# Mutating a minibinder against a Treponema PIN family toxin

The target was a putative toxin-antitoxin system toxin component of the PIN family, from Treponema.

Target sequence: MKIFAVIDTNVLVSALIKSNEDSATVKILLEVFNKTIIPVYSKEIIAEYSEVLSRNKFKKKFTPEAKKLLIKAIIDNGKELSGIETEEKPSDPDDVIFYEVTMDSRQTDETFLVTGNIKDFPIKPFVVQPEEMMRIIEERRKR

Starting binder sequence: MEEFREEFEEIFEGMLAALERARREGRASPEGIRAITEEYEYALAKAYYRLFVQGSEEEFDELAAIFEERVRRINQ

The two are predicted to dock like this:
Amino acid sequence: MKIFAVIDTNVLVSALIKSNEDSATVKILLEVFNKTIIPVYSKEIIAEYSEVLSRNKFKKKFTPEAKKLLIKAIIDNGKELSGIETEEKPSDPDDVIFYEVTMDSRQTDETFLVTGNIKDFPIKPFVVQPEEMMRIIEERRKR
Amino acid sequence: MEEFREEFEEIFEGMLAALERARREGRASPEGIRAITEEYEYALAKAYYRLFVQGSEEEFDELAAIFEERVRRINQ
């Protein structure tokens, strides 16, 4: 089973701050490493990941080398797209690229946008919170 | 502690063995080397994240430094 997903930066940050396997954001990142989730991104999204991770100090000292390795793993095992213009847009300009890359990917593949703030995006069944993404994955594994 | 250490060591040793095998078999082109290192770098990222999430503070403090030093050497 493979699921394409655009991962909101805050989901990635949450997964790196939390140390609890029961956290949905931690489970999301583990599914990326297990190749169940294929991350979809753009150059702008990768730049945002890199910038945010460089600014934050993490309690477990997730080091610059480890951060670079994580970003490299996403790039090398994911799908790069540029995004497409959409009529419906998130209210926050900073969220537009995540939605546009999701819509670009959905032209060819079932793709979810995983975000903790679904209200910041157009209401769509493919815009899901981390908990719902994990419920979908778990349900499909039972089939 | 030993489980995480063994995993890191197996990954690093596996990568070095794969690179040596590729060299012996004439498959050490830039593309061949990159394909090998990318596979093992992915395994290392996964192992490191598992340590980060599941390891005790003592396990993390000890093994993260070893991991970082070895990753740094791969990039040299």
């Amino acid at each position: 089973m493979k699921i394409f997903a655009v991962i909101d930066t805050n989901v990635l940050v949450s997964a790196l701050i939390k140390s609890n396997e029961d956290s949905a954001t931690v489970k999301i990142l583990l599914e990326v490493f297990n190749k169940t989730i294929i991350p979809v991104y753009s150059k702008e999204i990768i730049a945002e990941y890199s910038e945010v991770l460089s600014r934050n100090k993490f309690k477990k000292k997730f080091t610059p080398e480890a951060k670079k390795l994580l970003i490299k793993a996403i790039i090398d095992n994911g799908k790069e797209l540029s995004g497409i213009e959409t009529e419906e847009k998130p209210s926050d300009p900073d969220d537009v690229i995540f939605y546009e890359v999701t819509m670009d990917s959905r032209q060819t593949d079932e793709t979810f946008l995983v975000t903790g703030n679904i209200k910041d995006f157009p209401i769509k069944p493919f815009v899901v919170q981390p908990e719902e993404m994990m419920r979908i994955i778990e349900e499909r594994r039972k089939r | 502690m030993e489980e995480f250490r063994e995993e890191f060591e197996e990954i690093f040793e596996g990568m070095l063995a794969a690179l040596e095998r590729a060299r012996r078999e004439g498959r050490a082109s830039p593309e061949g080397i990159r394909a090998i290192t990318e596979e093992y770098e992915y395994a290392l990222a996964k192992a490191y994240y598992r340590l980060f999430v599941q390891g005790s503070e003592e396990e993390f403090d000890e093994l993260a430094a070893i991991f970082e030093e070895r990753v740094r050497r791969i990039n040299q």

All structures and binding effects described here were predicted by computation, and none was measured in an experiment.

## Asn75 to Met

The binder's Asn75, on helix 3, had no consistent contact with the target. With methionine there, predicted affinity was lower than for the starting design, which remained the incumbent. The complex could not be modelled reliably, so no contacts explained the loss.

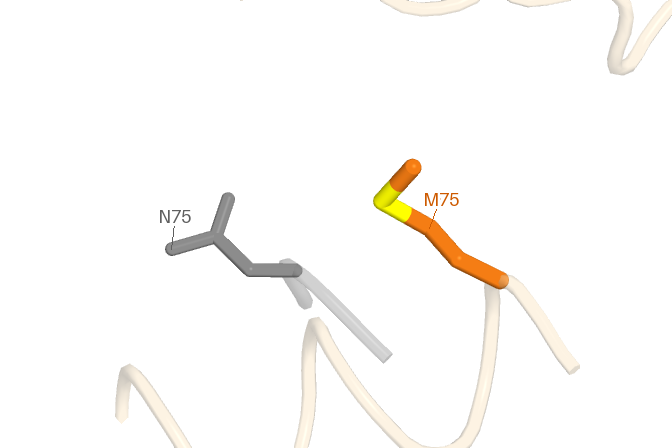
Asn75 to Met overlaid on the earlier pose, with the old side chain gray and the new one orange; target residues, otherwise blue, are too distant to appear. Each close-up shows one of several predicted models, with close polar atoms joined by dashes; a bond that most other predictions lack is treated as absent in the text.

## Glu38 to Phe and Phe67 to Tyr

Glu38, on binder helix 2, formed a salt bridge with the target's Lys72 and lay against its Asp76, while Phe67, on helix 3, touched target Leu69. The pair of mutations was predicted to impair binding. The variant's placement was uncertain, and neither mutation could be blamed individually.

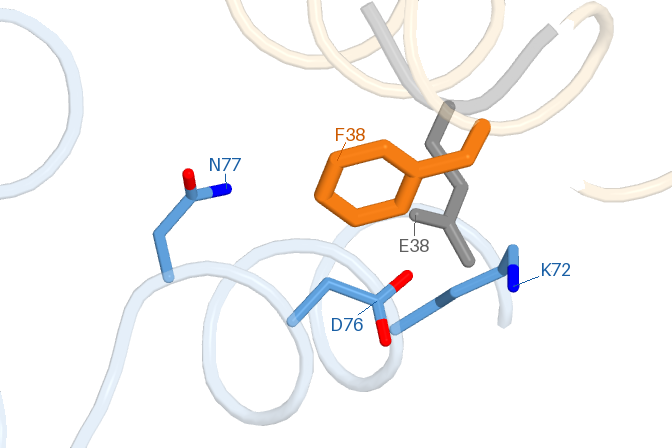
Glu38 to Phe, with target Lys72, Asp76 and Asn77.

## Glu41 to Val

On helix 2, Glu41 rested against target Leu69 and Lys72, pairing with the lysine's charge while sitting near the negative Asp76. The valine variant was a poorer predicted binder. No dependable pose emerged, but losing the salt bridge was a plausible cause.

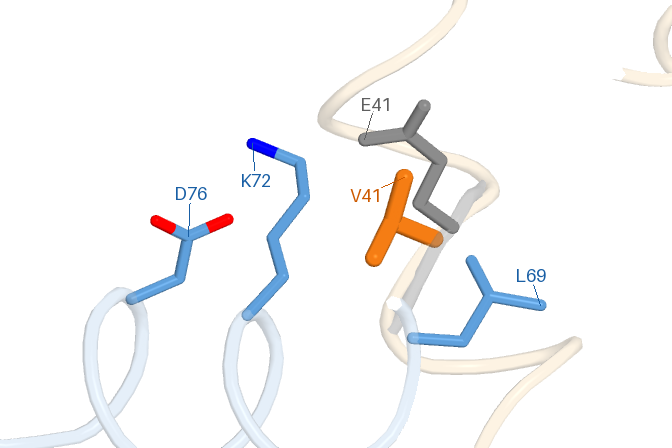
Glu41 to Val, with target Leu69, Lys72 and Asp76.

## Phe60 to Tyr

The binder's Phe60, on helix 3, leaned on target Lys60 and Lys61. Tyrosine left predicted affinity about the same and was not kept. It preserved both contacts and hydrogen-bonded to the Lys61 backbone, but binder Val53 lost touch with target Glu21, perhaps offsetting any gain.

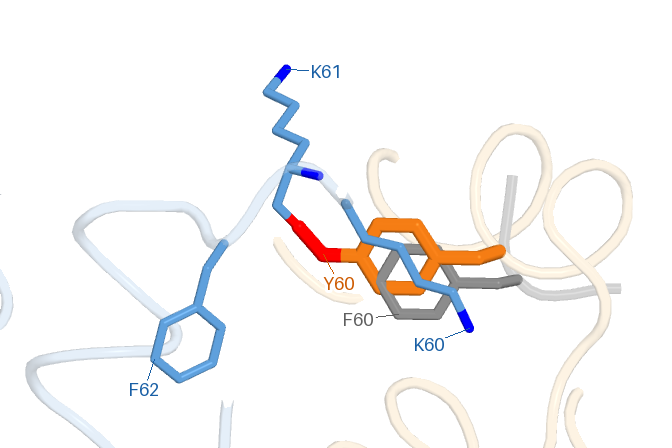
Phe60 to Tyr, with target Lys60, Lys61 and Phe62.

## Glu38 to Ala

This mutation removed the binder carboxylate that lay near both Lys72 and Asp76 of the target. The predicted effect was positive, and the variant became the incumbent. Alanine only grazed Asp76, and binder Phe52 gained contact with target Lys61. Relieving repulsion from Asp76 probably outweighed losing the salt bridge, a reminder to judge a charge by all its neighbours.

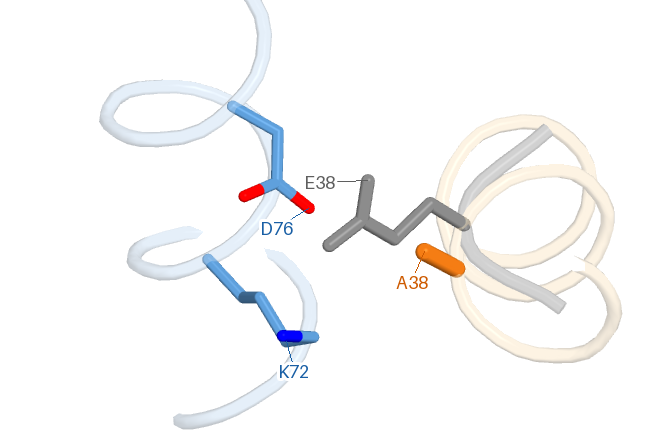
Glu38 to Ala, with target Lys72 and Asp76.

## Arg50 to Tyr, Glu57 to Met and Phe67 to Tyr

Arg50, on helix 2, brushed target Leu30. On helix 3, Glu57 formed a salt bridge with target Lys61, and Phe67 lightly touched target Leu69. Predicted affinity was much lower after the three mutations, and the variant could not be placed reliably. Both variants containing Tyr67 had now lost ground, but neither isolated it.

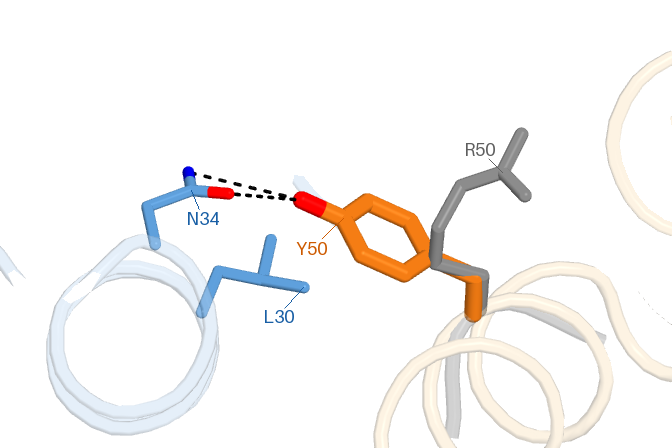
Arg50 to Tyr, with target Leu30 and Asn34.

## Lys46 to Val and Gln54 to Asn

On helix 2, Lys46 lay across target Phe33 and hydrogen-bonded to the adjacent Asn34, while binder Gln54 hydrogen-bonded to target Glu21. Shortening both was predicted to be severely damaging. The new side chains may have fallen short of their partners, though there was no trustworthy pose to check.

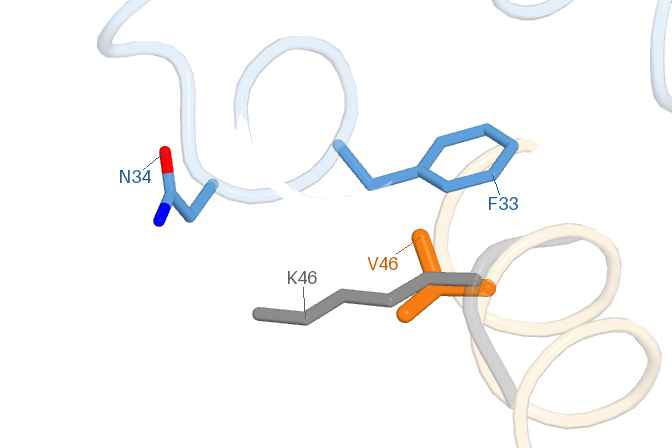
Lys46 to Val, with target Phe33 and Asn34.

## Phe52 to Leu

Phe52, late in helix 2, nestled among the target's Leu16, Lys18, Ser19, Lys61 and Phe62. Leucine was predicted to be tolerated, without displacing the incumbent. It only skimmed target Leu16, Lys59 and Phe62. New contacts elsewhere, including a hydrogen bond from the binder's Ala38 backbone to target Asn77, may have compensated.

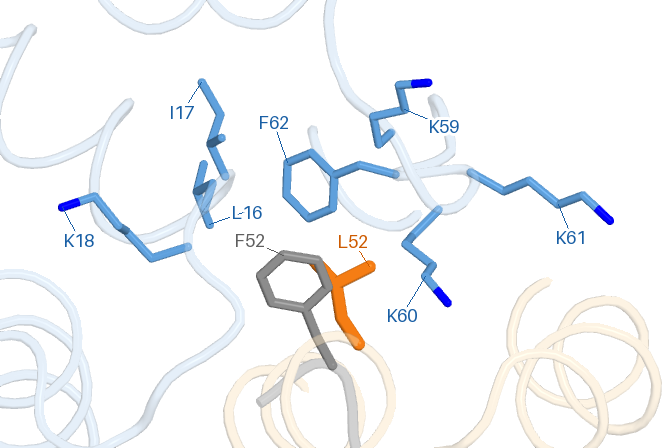
Phe52 to Leu, with target Leu16, Lys18, Lys59, Lys61 and Phe62 among the residues drawn.

## Ala45 to Ile and Asn75 to Met

Ala45, on helix 2, sat against target Phe33 and Leu69, and binder Asn75 now just reached target Glu65. Together, the mutations were predicted to improve binding, and both were carried forward.

Ile45 kept alanine's partners and added target Ala66 and Leu70, while Met75 lay along target Lys68 and Lys72. Binder Tyr42 lost its hydrogen bonds to the target backbone. Since Met75 alone had been unfavorable, better filling of the hydrophobic patch by isoleucine was a tempting explanation, but Ile45 was never tested separately.

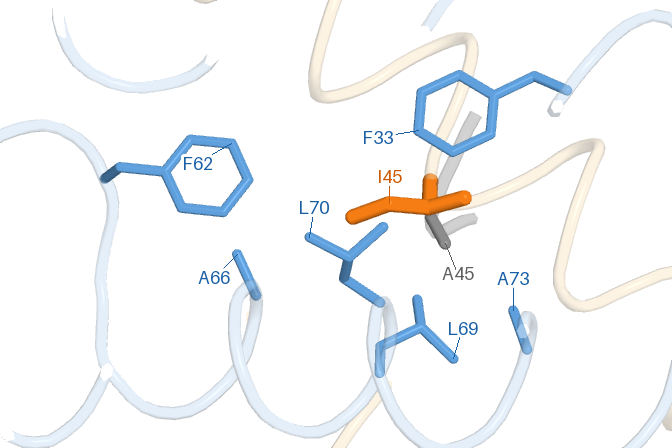
Ala45 to Ile, with target Phe33, Phe62, Ala66, Leu69, Leu70 and Ala73.

## Glu41 to Arg, Phe52 to Glu and Phe60 to Tyr

In the incumbent, Glu41 still paired with target Lys72, Phe52 met target Leu16, Lys61 and Phe62, and Phe60 touched that same Lys61. The predicted effect was strongly negative, and the binding geometry was unresolved. Arginine may have repelled Lys72, and glutamate probably suited the greasy surroundings of position 52 much less than leucine had.

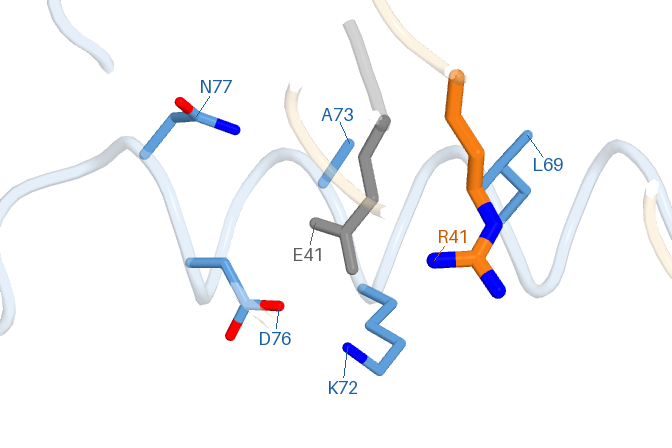
Glu41 to Arg overlaid on the earlier pose, with target Leu69, Lys72, Ala73, Asp76 and Asn77.

## Val53 to Leu, Gln54 to Arg and Glu68 to Asp

At the end of helix 2, Val53 and Gln54 both touched target Glu21, the glutamine forming a hydrogen bond. Glu68, on helix 3, contacted target Thr63 and Glu65. Predicted affinity was higher, making this variant the incumbent.

Leu53 reached further, to target Ser19 and Val26, and Arg54 formed a salt bridge with Glu21. Asp68 hydrogen-bonded to Thr63, though it stayed near the like-charged Glu65. Broader packing, charge pairing and the new hydrogen bond could each have contributed.

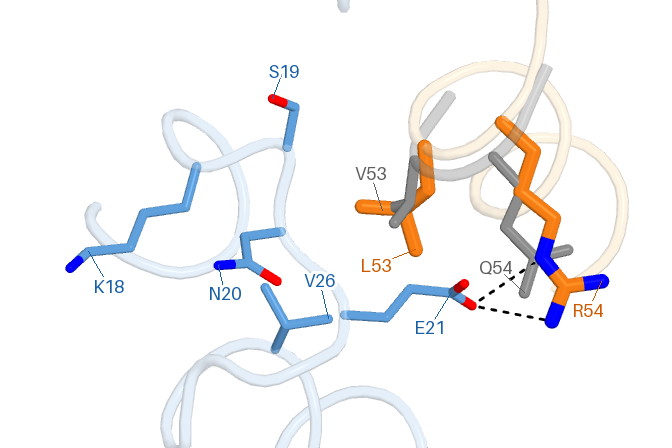
Val53 to Leu and Gln54 to Arg, with target Lys18, Ser19, Asn20, Glu21 and Val26.

## Ala38 to Arg

The binder's Ala38 touched target Asp76, and its backbone hydrogen-bonded to target Asn77. Predicted binding hardly changed with arginine, so alanine stayed. Arg38 contacted Asp76 without forming a salt bridge, suggesting that removing a negative charge here mattered more than adding a positive one.

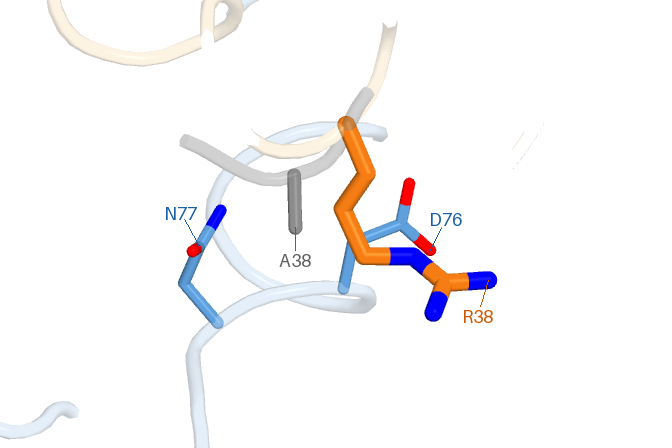
Ala38 to Arg, with target Asp76 and Asn77.

## Glu57 to Leu

By now, binder Glu57 made only glancing contact with target Lys61. Leucine gave a poorer predicted binder and found no lasting partner on the target. A lost attraction to the lysine might have mattered, but so faint a contact explained little.

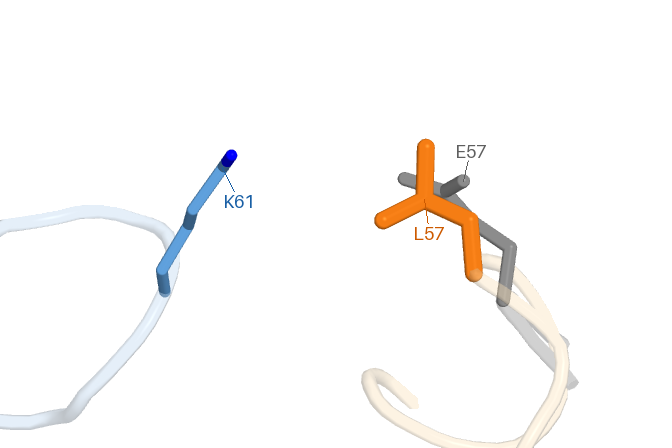
Glu57 to Leu, with target Lys61.

## Tyr42 to Gly

Tyr42, on helix 2, spread over target Val32, Phe33, Lys35, Ala73 and Asn77. Removing its side chain had a roughly neutral predicted effect, and the incumbent stood. Glycine retained just a trace of contact with Phe33, so the ring apparently contributed less than its footprint implied.

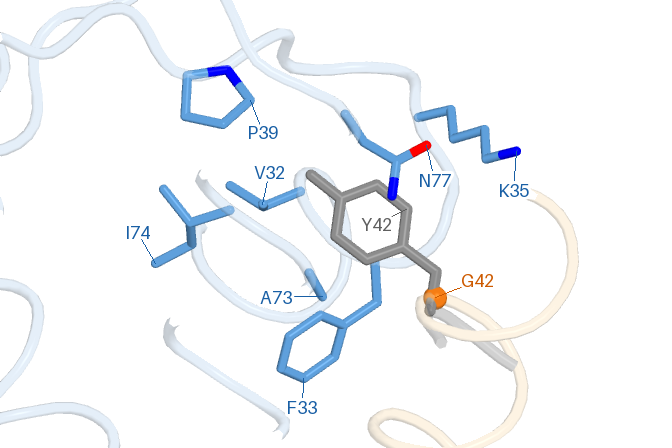
Tyr42 to Gly, with target residues including Val32, Phe33, Lys35, Ala73 and Asn77.

## Tyr42 to Ile

The same tyrosine, covering the target surface from Phe33 across to Asn77, was next replaced with isoleucine. This was predicted to be advantageous and was kept. Ile42 contacted target Phe33, Lys35 and Asn77, gaining no new partners. A compact hydrophobic group may have fitted more comfortably than tyrosine while supplying packing that glycine could not.

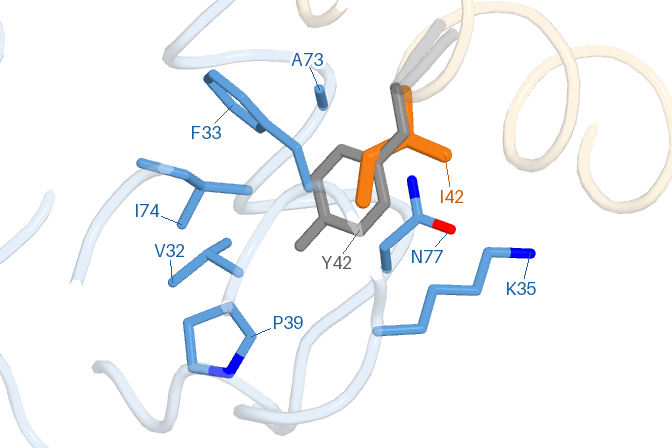
Tyr42 to Ile, with target residues including Val32, Phe33, Lys35, Ala73 and Asn77.

## Glu39 to Asp, Glu69 to Arg and Val71 to Ala

Glu39, on helix 2, grazed target Lys35 and Asn77. On helix 3, Glu69 had no regular target partner, while Val71 pressed against target Glu65 and Leu69. The combination was predicted to impair binding greatly.

Asp39 gained a salt bridge with Lys35 and Arg69 stayed unengaged, but Ala71 scarcely reached Leu69, and binder Tyr48 lost its hydrogen bond to target Thr63. Those losses, or aspartate's low helix propensity, may have outweighed the new charge pair.

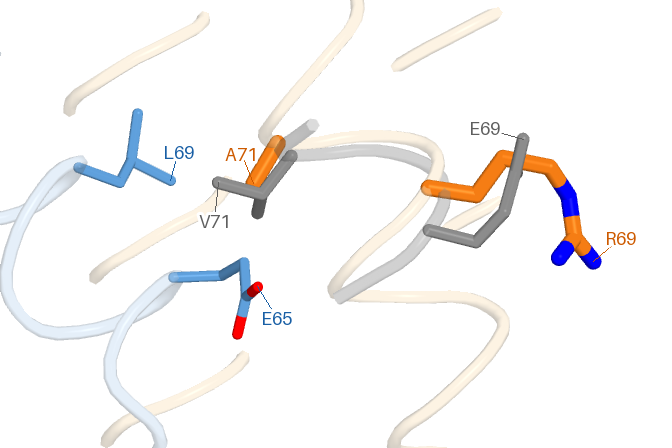
Val71 to Ala and Glu69 to Arg, with target Glu65 and Leu69.

## The overall best design

The last incumbent carried Glu38 to Ala, Tyr42 to Ile, Ala45 to Ile, Val53 to Leu, Gln54 to Arg, Glu68 to Asp and Asn75 to Met. It was a far better predicted binder than the starting design, with a confidently modelled interface.

Final sequence: MEEFREEFEEIFEGMLAALERARREGRASPEGIRAITAEYEIALIKAYYRLFLRGSEEEFDELAAIFDERVRRIMQ

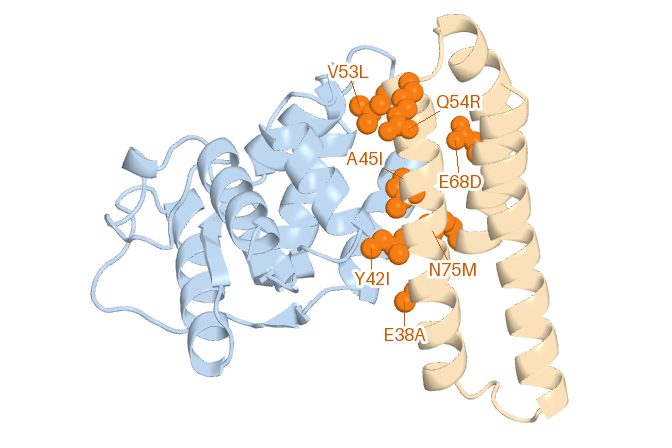
The final complex, with the target pale blue, the binder pale orange and side chains that differ from the start as orange spheres.

## What this target wants from a binder

The predictions favored a hydrophobic face on binder helix 2. Ile42 and Ile45 met target Phe33, with Ile45 extending to target Leu69 and Leu70. Tyr49, never mutated, covered target Leu16, Val26, Leu29, Leu30 and Phe33. Position 52 accepted phenylalanine or leucine, and Leu53 extended the face. From helix 3, Val71 and Met75 also converged on target Leu69.

Around this core, the favored designs matched polar partners: binder Glu41 with target Lys72, Arg54 with target Glu21, Arg72 with target Glu65, Lys46 with target Asn34, and both Tyr48 and Asp68 with target Thr63. At position 38, beside target Asp76, alanine was enough.

The predictions argued against glutamate at binder position 38, valine at 41 and leucine at 57. Charging position 52, shortening Lys46, Gln54 or Val71, and placing tyrosine at 67 also looked risky, though those mutations appeared only in combinations.